# A two-helix minibinder against a PucR helix-turn-helix protein

The starting design was a 70-residue minibinder that laid two helices against a PucR C-terminal helix-turn-helix domain-containing protein from Streptomyces griseoruber.

Target sequence: MALLTVDSSDALSFMHDELGGLGGSGETPSVLRETLRAYLGCNCRPQDTARTLFVAKNTVIYRVKRAEELLGHDIRARQLELGVALRLAAVIGPDAGSASPAR

Starting design: QNEEEKEEIEEELEFAKEQAIEAIIELRELLREARKGGKISPYEEKRLRDAANFVLSFIEIIAALLEALQ

This is the structural model for those sequences.
Amino acid sequence: MALLTVDSSDALSFMHDELGGLGGSGETPSVLRETLRAYLGCNCRPQDTARTLFVAKNTVIYRVKRAEELLGHDIRARQLELGVALRLAAVIGPDAGSASPAR
Amino acid sequence: QNEEEKEEIEEELEFAKEQAIEAIIELRELLREARKGGKISPYEEKRLRDAANFVLSFIEIIAALLEALQ
Repeated sequence: MALLTVDSSDALSFMHDELGGLGGSGETPSVLRETLRAYLGCNCRPQDTARTLFVAKNTVIYRVKRAEELLGHDIRARQLELGVALRLAAVIGPDAGSASPAR
Repeated sequence: QNEEEKEEIEEELEFAKEQAIEAIIELRELLREARKGGKISPYEEKRLRDAANFVLSFIEIIAALLEALQ
């Protein structure tokens, strides 16, 4: 009972912890998250990712590097967590809880 | 759609959120334990993948319920 009423913040905390700066609002973080979702789905292969997104391969490489800068770590180090966090952000929004957290 | 149907979907959404949260807690615990030892065994890797897929299954239910509320 009490665990169930408190637990919504755990999902938001998980998402925010895994995404870091990548979870920000705006077009740049949004584009990077979309690219990373495709990249992970393409087994981290830039050329396949570029085909999926209809962009140049060098665009994917640049975006992945930018995403790693915002994450603060190598994408492959936390692939499972990152994949879950990215999907959660796509479903509930990356800034869920920041617009109307306990305030 | 009527107000009663929307209330039922909202109740299902709340339960799906609670299930996703519990699944995320379990995934975090498994990740914490697997990474204490450094190298992850094939058995541990499968457990982690299964736990992540379990979380994703609830996230997909949430997505479907949110679409139903439109």

Binder helix 1 carried much of the polar contact. Its Ile21, Ile24 and Ile25 rested on the target between Asp7 and Phe14, while Arg28 and Arg35 formed salt bridges with target Asp17 and Glu81. Helix 2 was mostly hydrophobic at the interface: Ala52, Val55, Leu56, Ile59 and Ala63 covered the target helix bearing Leu80, Val84, Arg87, Leu88 and Val91, and binder Glu60 paired with Arg87.

All structures here were predicted, and each outcome came from comparing those computed interfaces, with nothing measured. Every candidate was built on the current lead and compared with it.

## Around target Leu80 and Asp7 to Ala11

The first candidate, Arg49→Gln in binder helix 2, performed on a par with the starting design in silico. Arginine had only grazed target Leu80, and glutamine did the same. A positive charge seemed to add little at this margin of the interface, and the starting design remained the current lead.

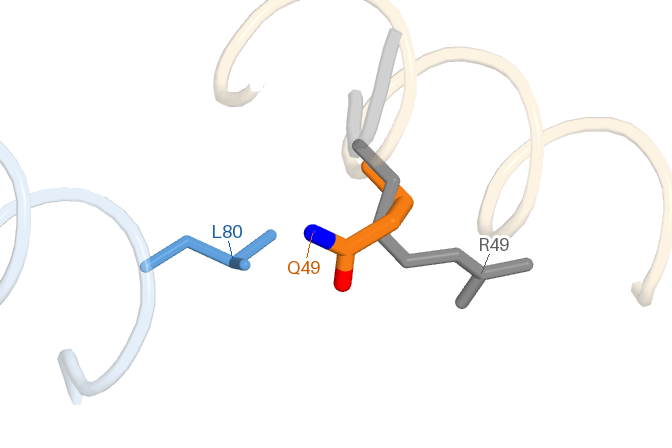
Binder Arg49→Gln beside target Leu80, with the old side chain in gray, the new one in orange and target residues in blue. These views use one predicted model apiece and draw its polar contacts as dashes; a bond that most other predictions lack is treated as absent in the text.

Ile21→Asn, in helix 1, outperformed the starting design in silico. Isoleucine had lain against target Asp7 and Ser8. Asparagine kept the Ser8 contact and added hydrogen bonds to the backbone of target Asp10 and Ala11. Where a helix begins, backbone NH groups lack their usual partners, and a short amide can supply one, which plausibly explained the gain. This candidate became the current lead.

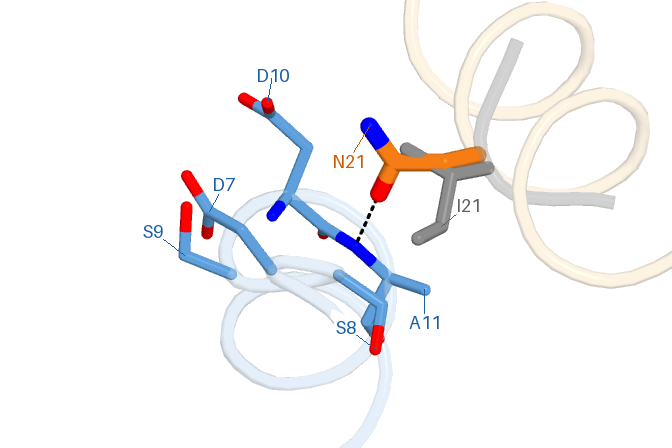
Binder Ile21→Asn against the target stretch from Asp7 to Ala11.

With Ala52→Asp and Ile62→Val together in helix 2, the next candidate underperformed the current lead by a wide margin and could not be placed reliably on the target. In the lead, Ala52 sat at the edge of target Leu80 and Val84, and Ile62 leaned on Val91. Forcing a carboxylate against hydrophobic side chains is costly, so aspartate was the likelier cause, though it was not tested alone.

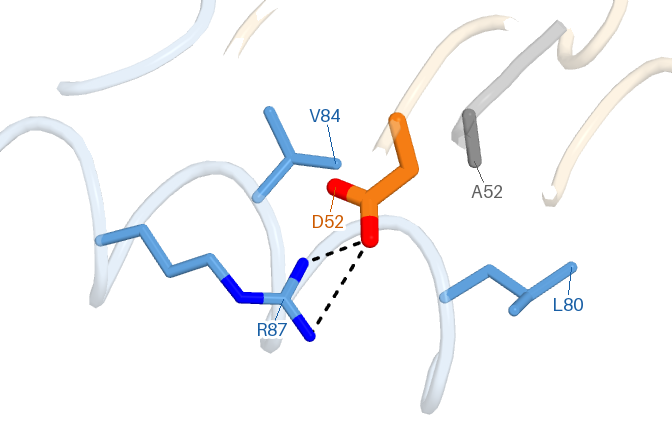
Binder Ala52→Asp near target Leu80, Val84 and Arg87.

Arg49→Glu made no appreciable difference in silico, and the lead was kept. Glutamate brushed target Leu80 just as arginine had. Positive, neutral and negative side chains had now fared alike at binder position 49, which suggested that it faced mostly solvent.

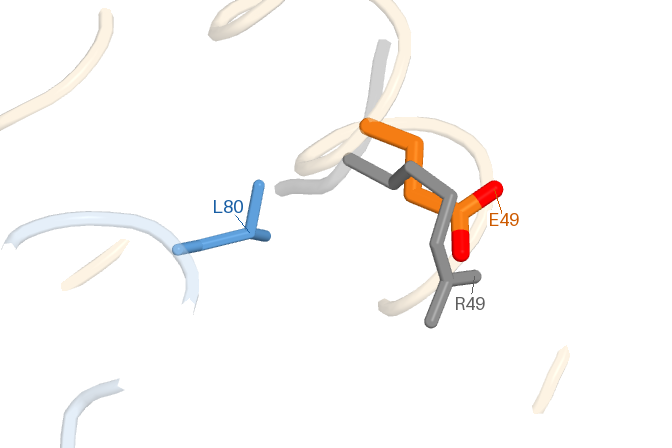
Binder Arg49→Glu next to target Leu80.

## Contacts with target Val91 and Asp10

Leu66→Val, near the end of helix 2, underperformed the current lead in silico and was dropped. Leucine had made only glancing contact with target Val91, and valine held no consistent contact with the target. So faint a contact hardly explained the result. Valine's shorter reach may have mattered, as may the lower helix propensity of a β-branched residue.

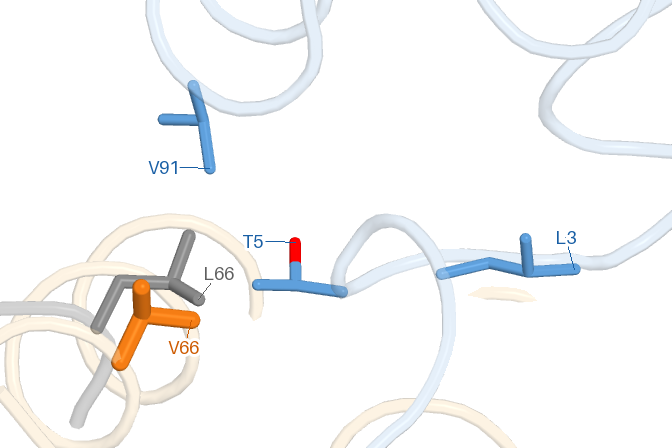
Binder Leu66→Val with target Leu3, Thr5 and Val91.

A candidate combining Ile25→Val in helix 1 with Ile62→Val in helix 2 came out level with the lead and did not replace it. Val25 still rested on target Asp10, while Val62 kept only a light touch on target Val91. Both sites apparently could spare a methyl group. That tolerance of Val62 also strengthened the case against Asp52 in the earlier pair.

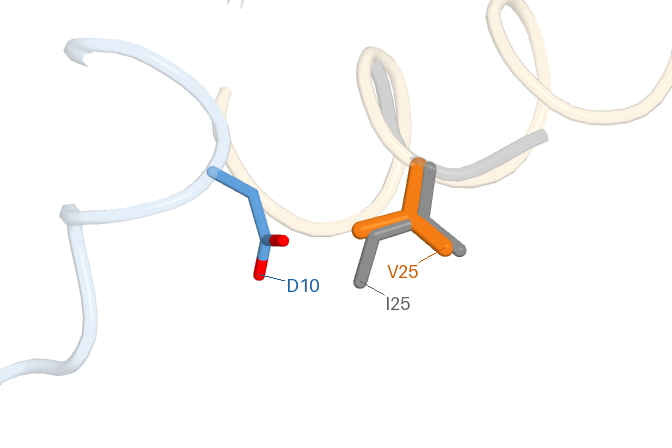
Binder Ile25→Val against target Asp10.

## The middle and far end of helix 1

Arg35→Leu underperformed the current lead heavily in silico. The binder's arginine had formed a salt bridge with target Glu81, despite lying close to the like charge of target Arg78. Leucine found no lasting contact with either. A purely hydrophobic side chain was probably a poor match for this charged patch, although the result did not show that the salt bridge itself was required.

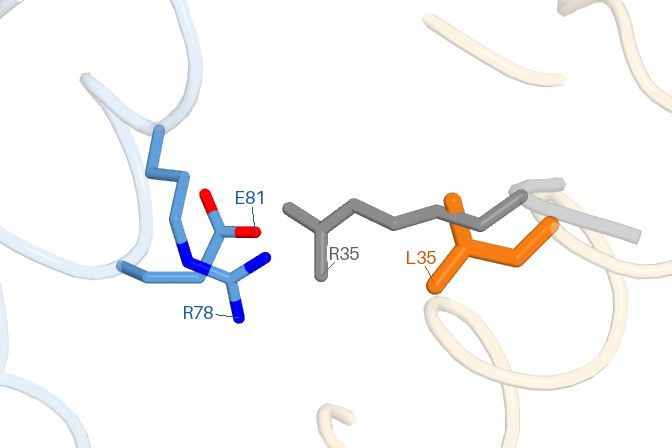
Binder Arg35→Leu facing target Arg78 and Glu81.

The pair Asn21→Gln and Ile24→Met also fell far short of the lead, and the prediction gave no dependable binding mode. Asn21 had hydrogen-bonded to the target backbone at Asp10 and Ala11, and Ile24 had nestled against target Ala11 and Phe14. Glutamine's extra methylene may have carried the amide past its partners, or flexible methionine may have fitted less well than compact isoleucine. The two effects could not be separated.

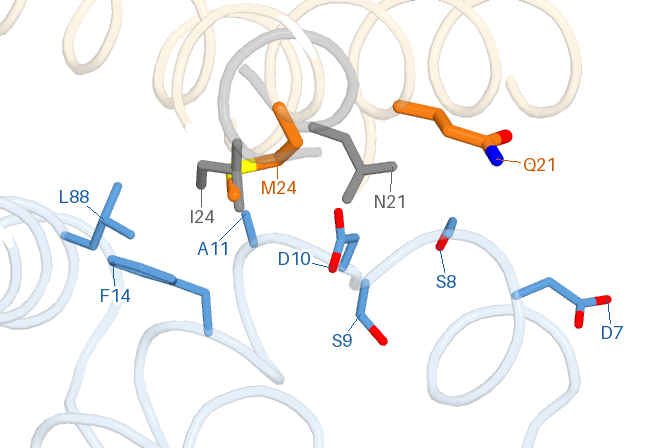
Binder Asn21→Gln and Ile24→Met, with target Asp7 to Ala11, Phe14 and Leu88.

When Arg35→His was tried, the candidate roughly matched the current lead in silico, and Arg35 stayed. Histidine only skimmed target Glu81, so the salt bridge was evidently dispensable. Set beside the leucine result, this suggested that binder position 35 needed polarity more than a full charge. Moving a positive charge away from target Arg78 may also have offset the lost pairing.

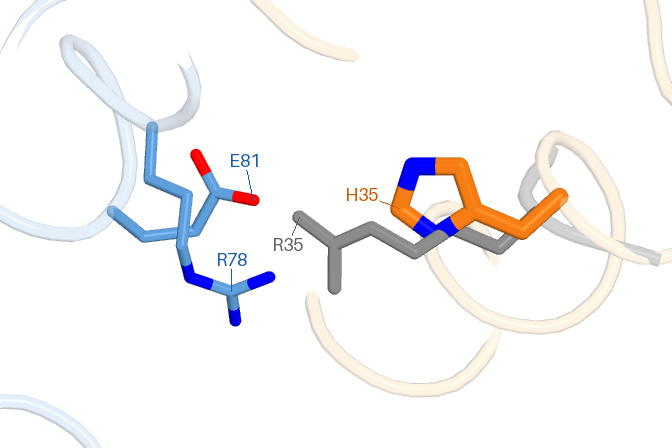
Binder Arg35→His beside target Arg78 and Glu81.

Arg28→Tyr, combined with Glu60→Phe in helix 2, underperformed the lead severely, leaving the binder's placement uncertain. In the lead, Arg28 hydrogen-bonded to target Ser13, lay against Phe14 and paired with Asp17, while Glu60 paired with target Arg87. The substitutions put bulky, uncharged rings at a charged site on each helix. Lost charge pairing or crowding at either could have been responsible.

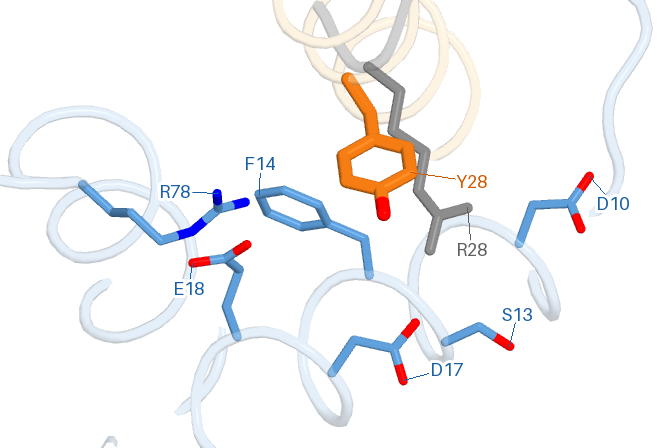
Binder Arg28→Tyr among target Asp10, Ser13, Phe14 and Asp17.

A large drop in silico followed Arg28→Gln together with Arg35→Leu, and again no trustworthy complex emerged. Neither new side chain could form the salt bridges that the arginines had made with target Asp17 and Glu81. Since Leu35 had been very damaging by itself, this candidate said little about glutamine at position 28. The lead still differed from the start only by Asn21.

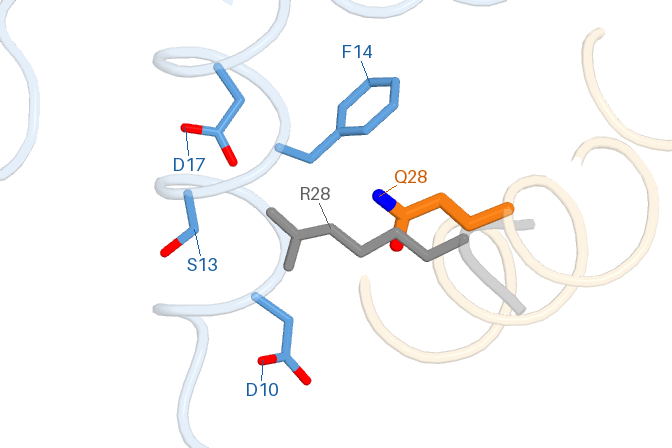
Binder Arg28→Gln near target Ser13, Phe14 and Asp17.

## The first half of helix 1

The candidate carrying Lys17→Met in helix 1 and Arg49→Gln in helix 2 outperformed the current lead in silico. Lys17 had made no persistent contact with the target, whereas methionine settled against target Ser8 and Ile92. Gln49 still only grazed Leu80. Elsewhere, binder Asn21 gained packing against target Ala11, and binder Leu66 against Val91.

Arg49→Gln alone had been neutral in the starting design, so methionine probably supplied the improvement. It has a reach similar to lysine's but a nonpolar end, better suited to an isoleucine neighbour. Both substitutions were carried forward in the new lead.

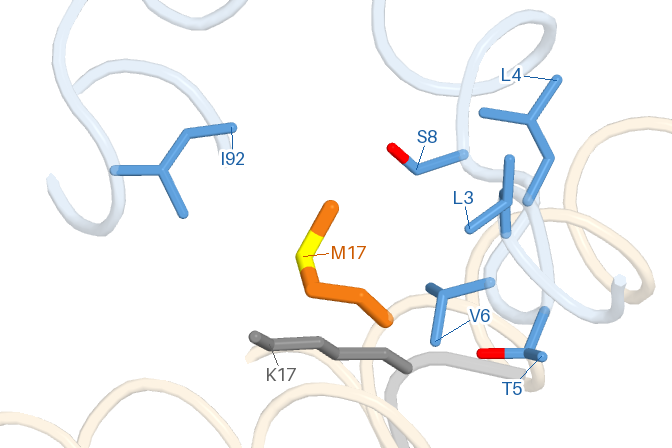
Binder Lys17→Met with target Ser8, Ile92 and the stretch from Leu3 to Val6.

Glu8→Ile with Leu13→Tyr left performance essentially unchanged, and neither was adopted. These binder positions, early in helix 1, had no regular contact with the target before or after substitution. Extra hydrophobic or aromatic surface seemed to bring nothing where it had no partner to meet.

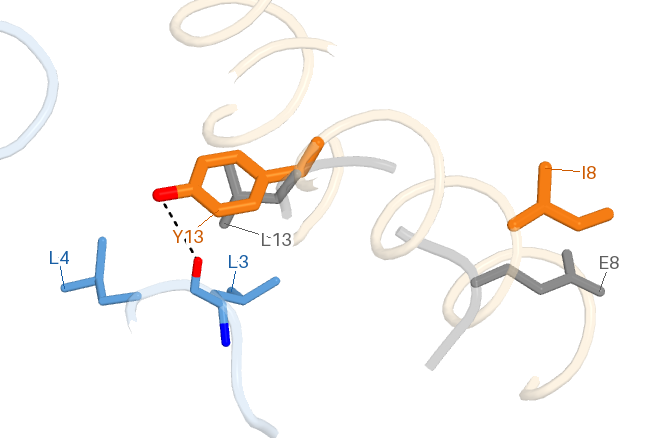
Binder Glu8→Ile and Leu13→Tyr, with target Leu3 and Leu4.

## The surface around target Phe14, Arg87 and Leu88

Arg28→Lys and Glu60→Asp, made together, ran even with the current lead in silico. Asp60 preserved the salt bridge to target Arg87. Lys28 stayed against target Phe14 but gave up the Ser13 hydrogen bond and the Asp17 salt bridge, and binder Asn21 lost a hydrogen bond to target Asp10. Meanwhile, binder Leu13 and Leu66 picked up contact with target Leu3, which may have compensated. Arginine's polar contacts thus looked replaceable when the charges were conserved. The lead kept Arg28 and Glu60.

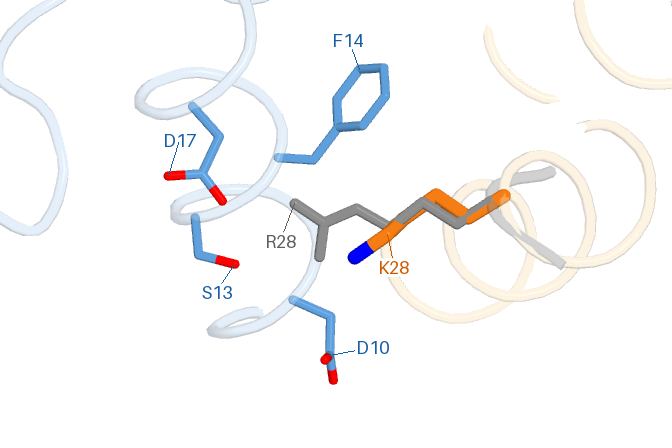
Binder Arg28→Lys beside target Ser13, Phe14 and Asp17.

Pairing Arg28→Lys with Ile59→Ala gave a candidate that greatly underperformed the lead and had no convincing position on the target. Ile59, in binder helix 2, had been seated against target Arg87, Leu88 and Val91, and alanine's methyl group could fill little of that space. Because Lys28 had been tolerated alongside Asp60, the loss of this hydrophobic bulk was the more probable cause, though Ala59 was not tested separately.

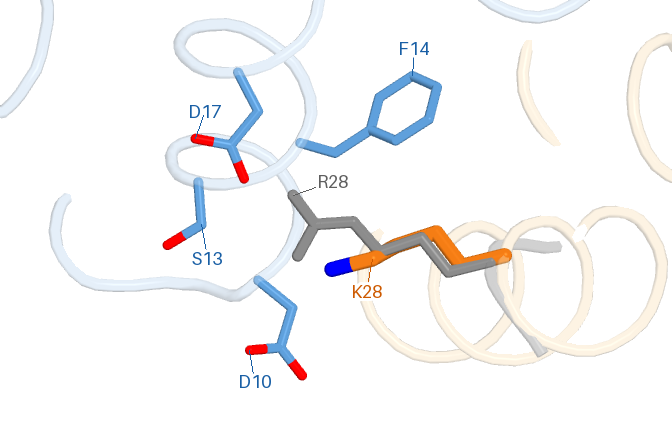
Binder Arg28→Lys with target Asp10, Ser13, Phe14 and Asp17.

Leu13→Tyr plus Ile24→Ala likewise underperformed sharply in silico. Tyr13 stayed clear of the target. Ala24 still touched target Ala11 and Phe14, but with much less side chain, and neighbouring hydrogen bonds disappeared: binder Asn21 to target Asp10, and binder Arg28 to target Ser13. Tyr13 had appeared harmless earlier, which pointed to position 24, whose bulk may have helped hold those polar neighbours in register.

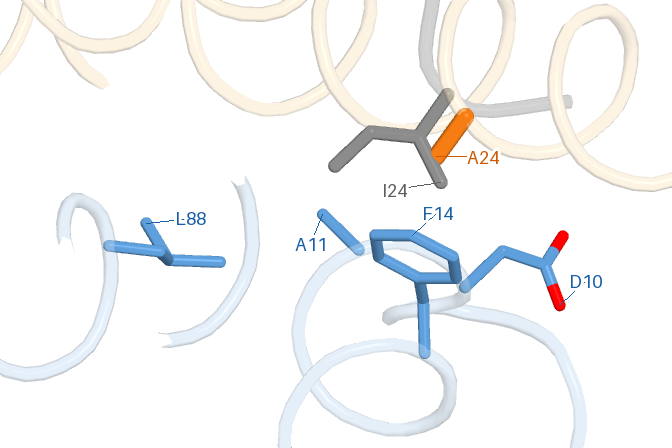
Binder Ile24→Ala against target Ala11 and Phe14, with Asp10 and Leu88 nearby.

On its own, Ile24→Ala underperformed the current lead by a large margin, this time without a reliable predicted complex. The substitution was therefore enough to account for the previous drop. Isoleucine's branched side chain, filling the space by target Ala11 and Phe14, appeared to be an anchor for helix 1, and it was retained.

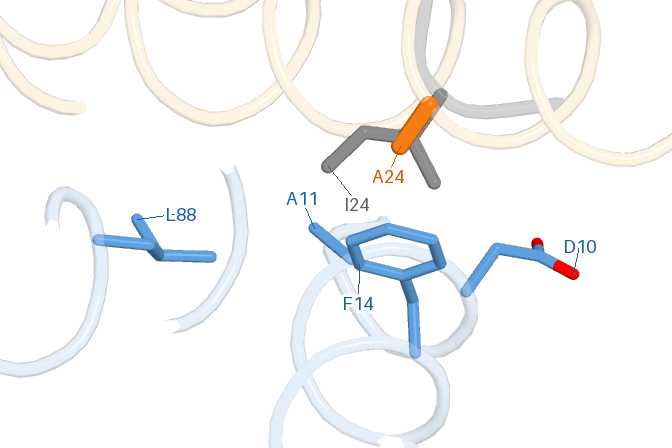
Binder Ile24→Ala, laid onto the earlier design's pose, near target Asp10, Ala11, Phe14 and Leu88.

## The whole interface

The best design overall carried Lys17→Met, Ile21→Asn and Arg49→Gln. It far outperformed the starting design in silico, and its interface was predicted with confidence.

Final design: QNEEEKEEIEEELEFAMEQANEAIIELRELLREARKGGKISPYEEKRLQDAANFVLSFIEIIAALLEALQ

In this model, binder Asn21 hydrogen-bonded to the target backbone at Asp7 and from Ser9 to Ala11, as well as to the Asp10 side chain. Binder Met17 lay on target Ser8 and Ile92, and binder Glu14 reached target Val6. On helix 2, Ile62 and Leu66 joined Ile59 and Ala63 around target Val91.

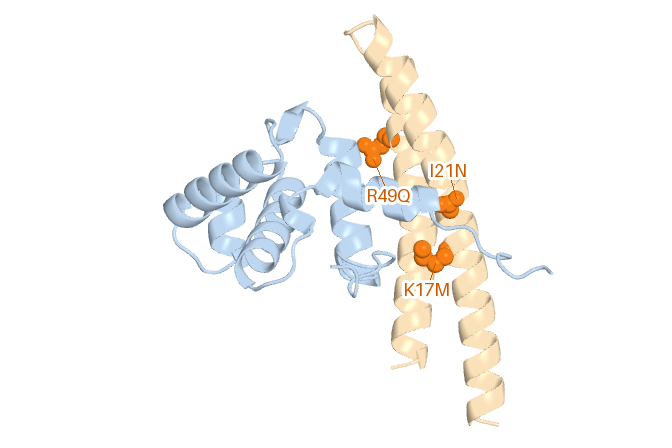
The final complex, with the target in pale blue, the binder in pale orange and side chains that differ from the start as orange spheres.

Against this target, the predictions favored a hydrophobic core with well-placed polar groups around it. The core called for isoleucine-sized side chains at binder position 24, against target Ala11 and Phe14, and probably at 59, against Arg87, Leu88 and Val91. Leucine was preferred to valine at 66. The gains came from a short amide at 21, meeting the target backbone, and most likely from a long nonpolar side chain at 17, reaching target Ile92.

At the charged sites, the predictions favored arginine or lysine at binder position 28, arginine or histidine at 35, and an acid at 60 opposite target Arg87. Position 49 accepted either charge or none, and 25 and 62 tolerated valine. The clearest things to avoid were alanine at 24 and leucine at 35. On the less direct evidence of paired substitutions, the predictions also disfavored alanine at 59, aspartate at 52, aromatic rings at 28 and 60 together, and glutamine at 21 combined with methionine at 24.